# Fitting a minibinder to an exposed greasy patch on a fatty acid-binding protein

An exposed hydrophobic patch poses an awkward chemical problem. A binder has to cover the greasy side chains without stranding nearby charges and backbone groups, which lose their water when another protein moves in. This site on a fatty acid-binding protein from Gamasina mites has just that mixture: phenylalanine, valine and leucine lie among lysines, an aspartate and glycine-containing loops.

The target sequence is: MSQFIGSWKLTESEKFDDLLSEMGVGFVLRKFAQTATPTVNISQDGDKWKLETVTSLKTSVIEFKMGEEFVEKRLDGNDVRSIMTLEGDKMIQKQFPNEAKKLKEVLITRWVDGSTLHVLAECNKVSSTRKYAKQ

The starting design is a 71-residue minibinder with three helices: QPRPRPSREERRMVREFLRQLRRILRRQNRPEYRRVLRELERRDPDDFSFADFAEAFAFLFETLFFEERRQ

In silico complex, binder last:
Amino acid sequence: MSQFIGSWKLTESEKFDDLLSEMGVGFVLRKFAQTATPTVNISQDGDKWKLETVTSLKTSVIEFKMGEEFVEKRLDGNDVRSIMTLEGDKMIQKQFPNEAKKLKEVLITRWVDGSTLHVLAECNKVSSTRKYAKQ
Amino acid sequence: QPRPRPSREERRMVREFLRQLRRILRRQNRPEYRRVLRELERRDPDDFSFADFAEAFAFLFETLFFEERRQ
């Protein structure tokens, strides 16, 4: 059973507004995002993974297999192509850029340390760290 | 500021968007949404674009639709 499996509640967030701004997310949506204290549920059935993000506003779900491209919907409604890989004890998510839509590449690195899920998101030269506590 | 100042018509439309958003979020009566409304209402209306509101409404569409059916 992977160390990522479980229910994780947001406890710390640094520079997330700056990251969303760098990604091109507008001011109004960023204010709503700042109110969220999401719970992230990660599960696996065979080689199929599910990452569910639950907030008071919305529940979103991505389903994927490691190493296979999939499409996900960003916070701002744009569809982006993504790939998820496992590298050692880290889960690496790459959201590919789309110049026609002015979407920048985003790299998201997740790892578990004890009962804490760490999430580092990077876009251009802006990064954000968030921490989730296992429920 | 990368844009010219908004026209009178653009300012009117931003005010109408804010009014509609206020109406919708107050029905939900959640403290986090009241905080968002205060932040939005303090901002100079000339600092908003139509894209800001279109983006936010698209994100909230599912929730707004659900709340309207819940009375």
């Amino acid at each position: 059973m992977s160390q990522f499996i479980g229910s994780w509640k947001l406890t710390e967030s640094e520079k997330f507004d700056d990251l969303l701004s760098e990604m091109g997310v507008g001011f109004v949506l960023r204010k709503f995002a700042q109110t969220a204290t999401p719970t992230v549920n990660i599960s696996q059935d065979g080689d199929k993974w599910k990452l569910e993000t639950v907030t008071s506003l919305k529940t979103s779900v991505i389903e994927f297999k490691m190493g296979e491209e999939f499409v996900e919907k960003r916070l701002d409604g744009n569809d982006v192509r993504s790939i998820m890989t496992l590298e050692g004890d880290k889960m690496i998510q790459k959201q590919f850029p789309n110049e026609a839509k002015k979407l920048k590449e985003v790299l998201i690195t997740r790892w578990v340390d004890g009962s804490t899920l760490h999430v580092l998101a990077e876009c251009n030269k802006v990064s954000s760290t968030r921490k989730y506590a296992k429920q | 500021q990368p844009r010219p100042r908004p026209s009178r018509e653009e300012r009117r439309m931003v005010r109408e968007f804010l009014r509609q958003l206020r109406r919708i979020l107050r029905r939900q009566n959640r403290p986090e949404y009241r905080r968002v409304l205060r932040e939005l209402e303090r901002r100079d209306p000339d600092d908003f674009s139509f894209a800001d509101f279109a983006e936010a409404f698209a994100f909230l569409f599912e929730t707004l639709f659900f709340e309207e059916r819940r009375q």

All structures and binding effects here come from computation, with nothing measured in the lab. Each variant is built on the best design so far and compared with it.

## A56V

Q: What does A56V do in the binder's third helix?

A: It ranks worse. A56 rests against target V28, and with valine the complex cannot be modelled reliably. The branched side chain may crowd a close fit, and valine also suits helices less well than alanine.

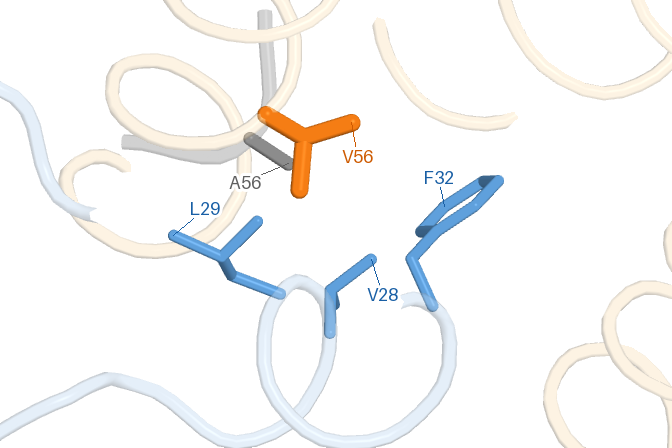
A56V near target V28, L29 and F32, with the old side chain gray, the new one orange and target residues blue. Each close-up shows one of several predicted models, with close polar atoms joined by dashes; only those that persist from model to model count as bonds in the text.

## E62K

Q: How does the charge reversal E62K, farther along helix 3, fare?

A: Predicted affinity falls. E62 only grazes target K58, but lysine would put like charges side by side. That repulsion may be why the variant has no dependable binding geometry.

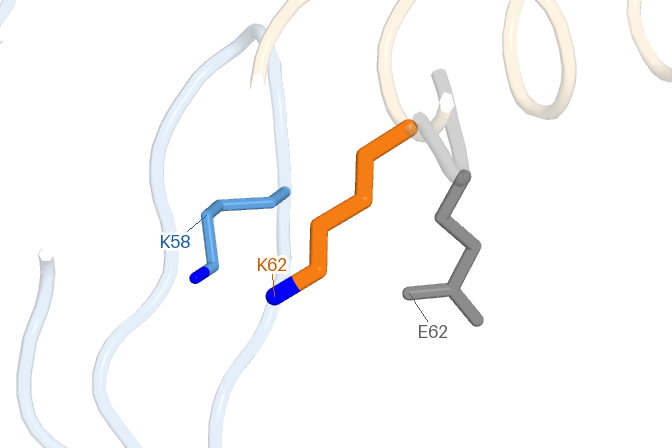
E62K beside target K58.

## A51Q

Q: What comes of A51Q, near the start of helix 3?

A: The variant is predicted to bind far more tightly. Alanine has no lasting contact here, whereas glutamine hydrogen-bonds to the backbone of target G24. Its length and polar tip probably let it reach a loop that alanine cannot.

Elsewhere, binder R35, E39 and F59 gain contacts with target T35, K31 and F32, respectively, while binder F53 leaves target V28 and binder F59 leaves target L75. A51Q is carried forward.

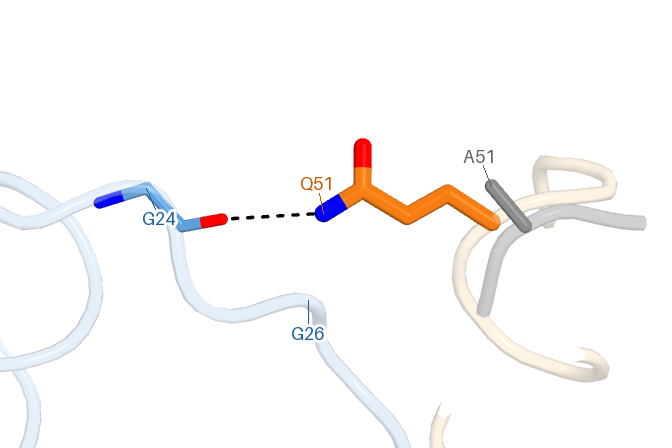
A51Q with target G24 and G26.

## L40F

Q: How does L40F in helix 2 affect the design?

A: It ranks far worse. L40 lies against target V28, and phenylalanine leaves the binder without a convincing placement. Both residues are hydrophobic, so the ring's size or shape is the likely trouble.

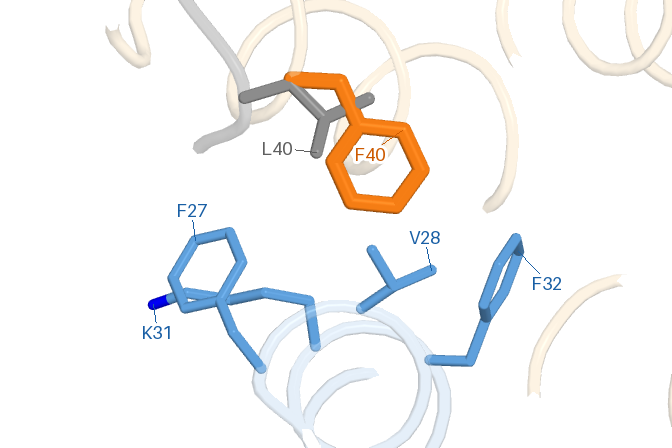
L40F among target F27, V28, K31 and F32.

## F66E

Q: What happens with F66E, late in helix 3?

A: Predicted affinity falls sharply. F66 covers target L57, K58 and T59, while glutamate merely brushes K58. An opposite charge apparently cannot replace the ring's broad packing surface, even though binder F59 regains target L75.

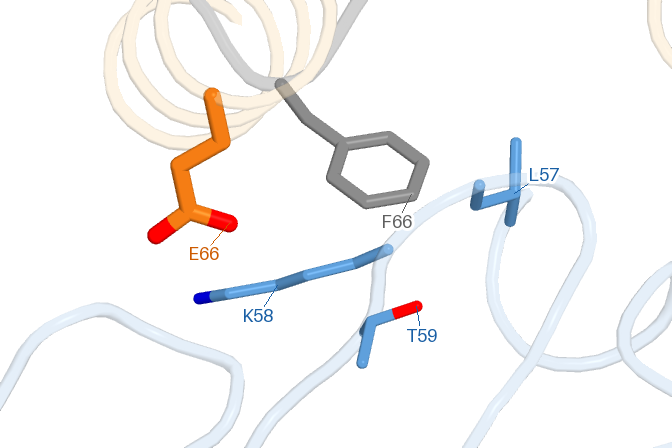
F66E alongside target L57, K58 and T59.

## E39T

Q: Where does E39T, in helix 2, rank?

A: It is far inferior by the score. Threonine keeps the contact with target K31 and adds target F27, while binder R35 loses target T35. Removing a negative charge near the lysine may cost more than the new packing returns.

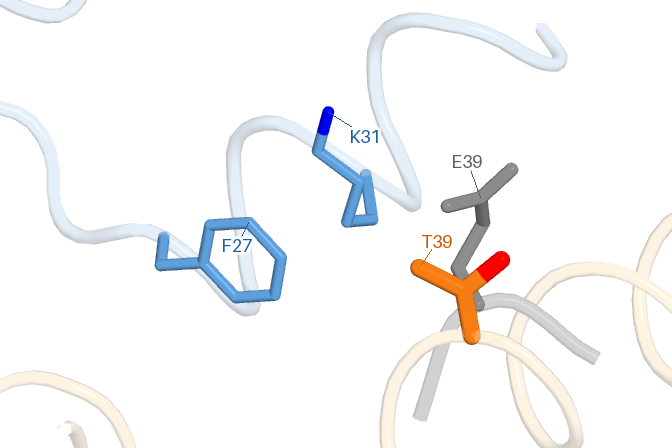
E39T with target F27 and K31.

## L40F+F59V

Q: What does L40F+F59V do across helices 2 and 3?

A: The pair is predicted to be very harmful. Beforehand, L40 meets target V28 and F59 spans target L29, F32, L57 and K58; afterward, no reliable complex emerges. L40F already fares badly alone, and shrinking residue 59 does not rescue it.

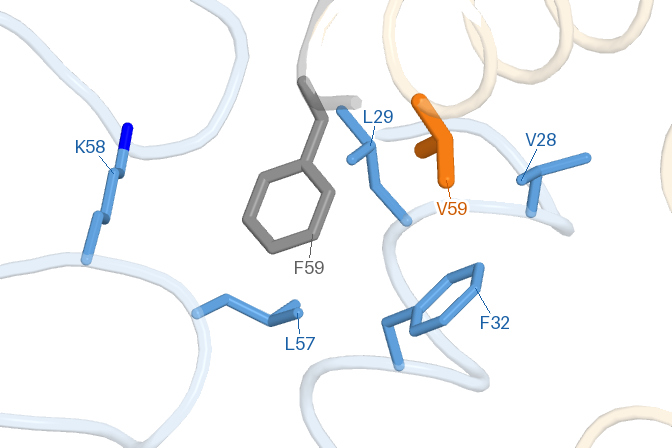
F59V amid target V28, L29, F32, L57 and K58.

## E32H+E62Q

Q: How does replacing two binder glutamates, E32H+E62Q, turn out?

A: The variant is predicted to bind more weakly. In helix 2, histidine still touches target T35 but loses E32's hydrogen bond to target S56. In helix 3, E62 forms a salt bridge with target K58 in the best design so far, and neutral glutamine hardly reaches that lysine. Either loss could matter.

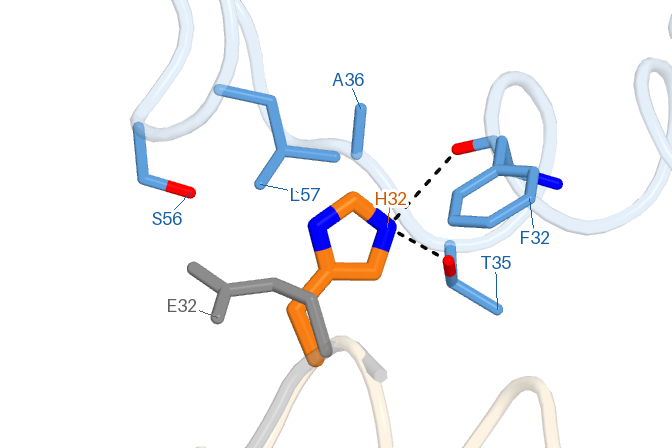
E32H near target T35, S56 and L57.

## L21Y

Q: What is the effect of L21Y in helix 1?

A: It ranks far worse. L21 touches target V28, and the tyrosine variant cannot be placed with confidence. A larger ring with a polar hydroxyl may fit poorly in this nonpolar contact.

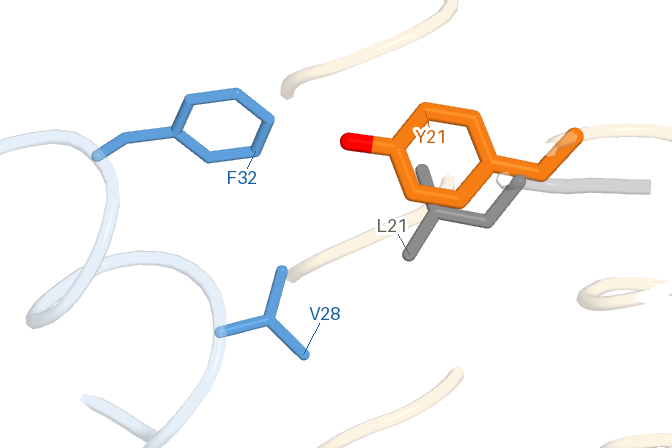
L21Y with target V28 and F32.

## E39D+T63A

Q: What follows from shortening two binder side chains with E39D+T63A?

A: Predicted affinity drops steeply. Aspartate preserves both the charge and the contact with target K31, while alanine nearly loses T63's contact with target L57. Thinner packing is a plausible cause, but aspartate's shorter reach could also contribute.

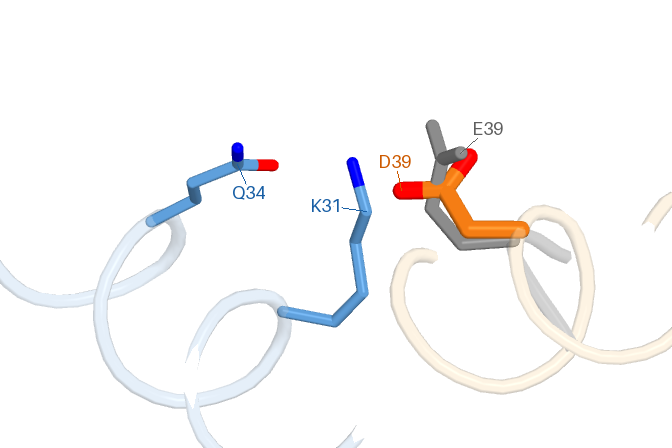
E39D beside target K31 and Q34.

## F59V

Q: How does F59V fare by itself?

A: It is predicted to bind far more weakly. From helix 3, F59 links L29 and F32 on the target's helix with L57 and K58 on its loop. Valine is probably too small to span that gap, and no trustworthy bound structure results.

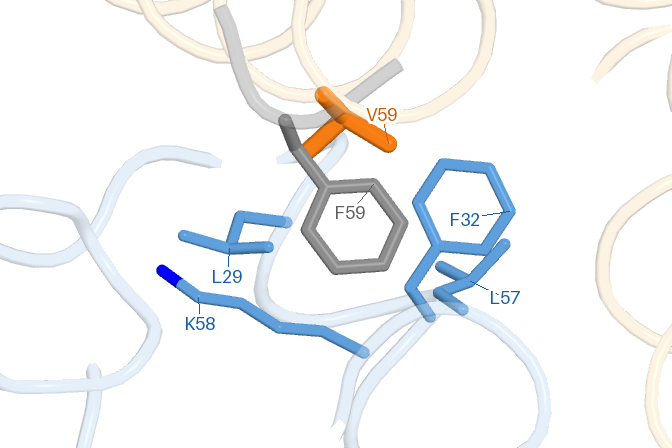
F59V with target L29, F32, L57 and K58.

## E32T+R43Y

Q: What does E32T+R43Y do to helix 2 and the following loop?

A: The variant is far inferior by the score. E32 touches target T35 and hydrogen-bonds to target S56, while R43 leans on target F27. Threonine may be too short for that bond, but the new geometry is too uncertain to blame either replacement.

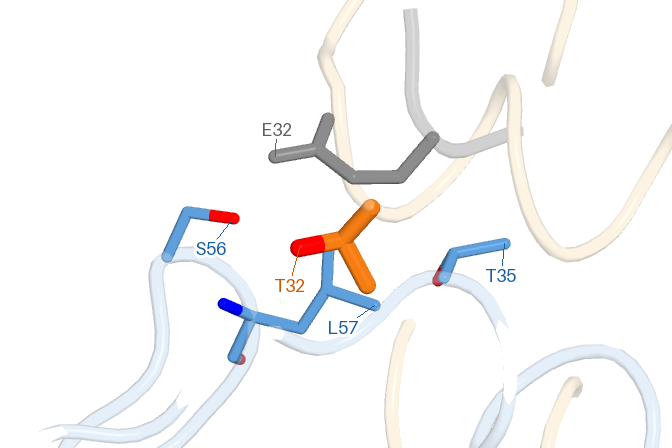
E32T near target T35, S56 and L57, with the variant overlaid on the earlier design's pose.

## F48Y+A56K

Q: How does the binder respond to F48Y+A56K?

A: It ranks far worse. F48, in the loop before helix 3, contacts target F27 and V28, and A56 also meets that valine. The variant has no well-defined binding mode. Crowding at position 56 would agree with the A56V result, though tyrosine's hydroxyl may play a part.

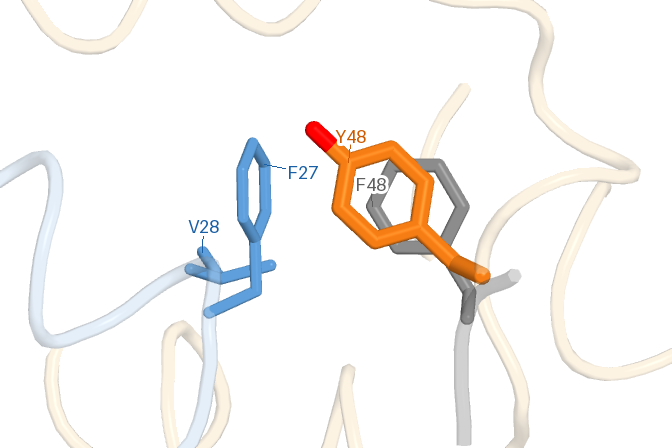
F48Y by target F27 and V28, with the variant superimposed on the earlier design's pose.

## E55K+L60I

Q: What is the result of E55K+L60I, both in helix 3?

A: Predicted binding is much weaker. E55 hydrogen-bonds to the backbone of target G26 and touches target L29 and D76, while L60 meets target F32. Lysine might be expected to relieve the repulsion between E55 and D76, yet the variant yields no credible complex. Disturbed loop contacts or isoleucine's different branching could outweigh any relief.

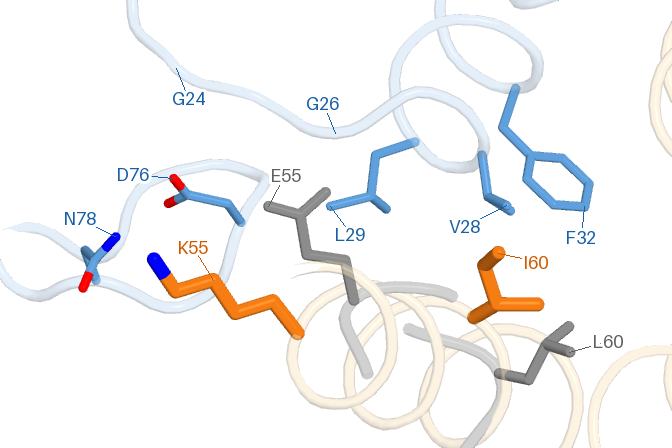
E55K+L60I with target residues including G26, L29, F32 and D76.

## R43L+D52F

Q: What happens when R43L+D52F makes two charged binder positions hydrophobic?

A: The change is predicted to be very harmful. R43 rests on target F27, and D52 in helix 3 hydrogen-bonds to that residue's backbone while touching target V28. The variant's placement is unresolved, but phenylalanine's side chain cannot make that bond, which may explain part of the loss.

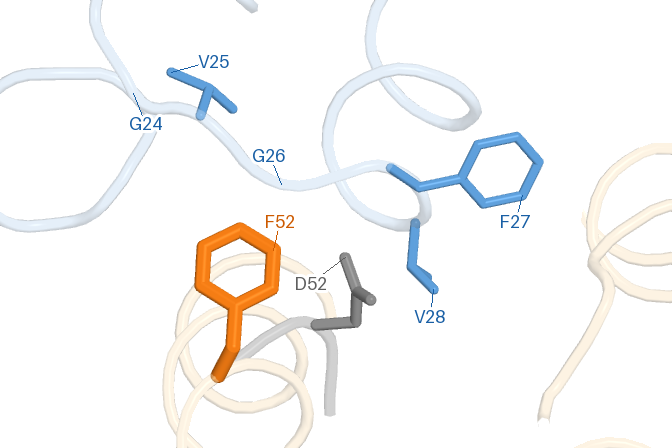
D52F near target G26, F27 and V28, with the variant laid over the earlier design's pose.

## F59Y+F66E

Q: Where does F59Y+F66E, in helix 3, rank?

A: It is inferior by the score. Tyrosine retains target L29, F32 and K58 and trades L57 for L75, while glutamate gives up F66's hold on target L57, K58 and T59. The setback is milder than with F66E alone, suggesting that tyrosine partly compensates in this setting.

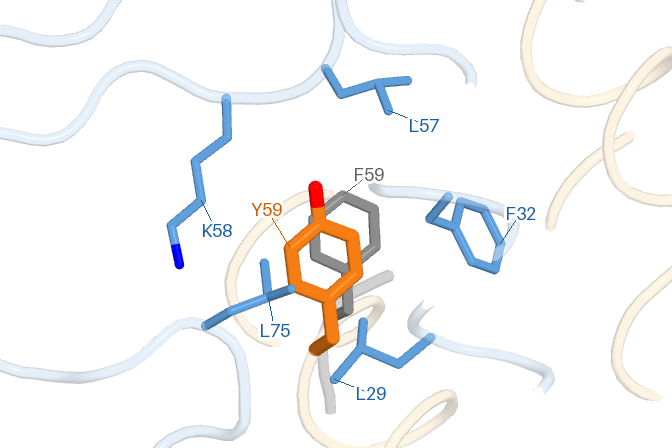
F59Y among target L29, F32, L57, K58 and L75.

## E39K+D52E

Q: What comes of E39K+D52E in helices 2 and 3?

A: Predicted affinity falls a long way, and the bound arrangement becomes uncertain. Lysine at 39 may repel target K31, which E39 contacts. Glutamate at 52 keeps the charge but may be too long for aspartate's bond to the target F27 backbone.

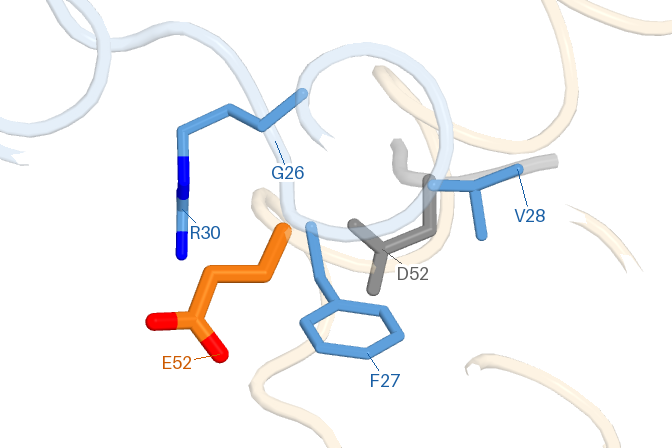
D52E near target G26, F27, V28 and R30, with the variant aligned to the earlier design's pose.

## R35N+F48V

Q: How does the binder do with R35N+F48V?

A: It ranks far worse. R35 in helix 2 touches target T35, and F48 covers target F27 and V28. Valine may leave that greasy pair exposed, though with two replacements and no reliable model of the complex, the cause stays open.

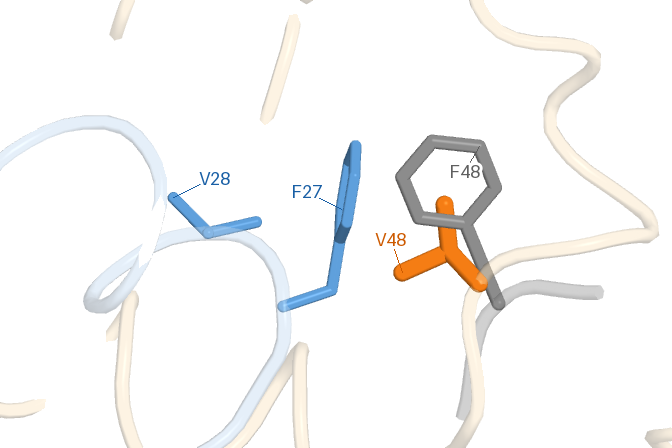
F48V beside target F27 and V28.

## R35S+Q51H

Q: What is the effect of R35S+Q51H in helices 2 and 3?

A: Predicted affinity rises. Serine only skims target T35, where arginine made fuller contact. Histidine keeps the hydrogen bond to the target G24 backbone, and binder E55 gains a contact with target V25. These contacts do not clearly explain the gain, and neither replacement can be credited alone. Both are carried forward.

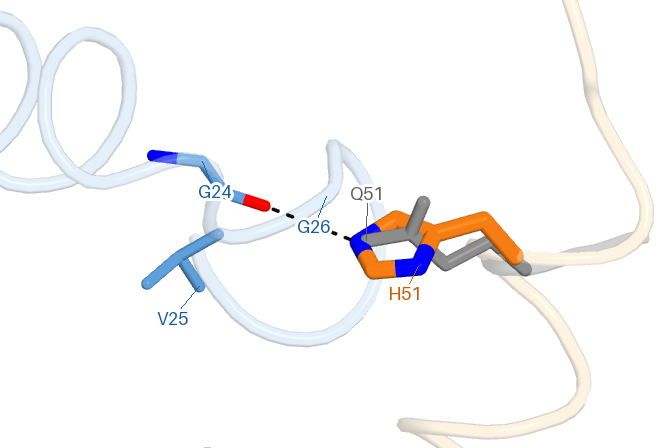
Q51H with target G24, V25 and G26.

## The final design: R35S+A51H

The best design overall is: QPRPRPSREERRMVREFLRQLRRILRRQNRPEYRSVLRELERRDPDDFSFHDFAEAFAFLFETLFFEERRQ

It differs from the start by R35S+A51H, with position 51 passing through glutamine on the way. It ranks far better than the starting design, and its interface is predicted with confidence.

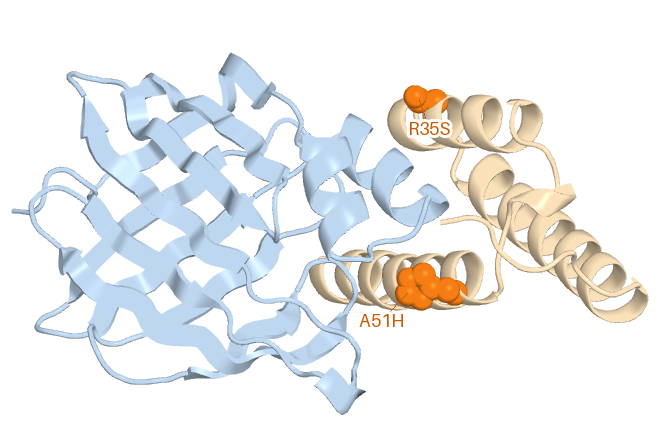
The final complex, with the target pale blue, the binder pale orange and the side chains changed by R35S+A51H as orange spheres.

## What this target wants from a binder

The predictions favor a closely fitted hydrophobic center. An aromatic ring at binder position 59 joins target L29 and F32 to the loop bearing L57 and K58. Around target V28, the binder does best with a small A56, leucines at 21 and 40, and F48, which also covers target F27. Binder L25, Y33, V36 and L60 surround target F32. Phenylalanine is preferred to glutamate at binder position 66, although it is not among the final design's steady contacts.

At the edge, they favor polar side chains that reach the target's backbone: binder H51, D52 and E55 bond to target G24, F27 and G26, respectively. Position 51 gives the clearest evidence, since glutamine alone brings a large predicted gain over alanine. Binder glutamates also appear well suited, with E32 at target S56, E39 at target K31 and E62 at target K58.

The predictions argue against adding bulk around target V28, shrinking the ring at binder position 59, and giving up the acids that face the target's lysines. Variants that replace binder E32, F48, D52 or E55 also rank worse, so these are worth keeping, though that evidence comes only from paired replacements.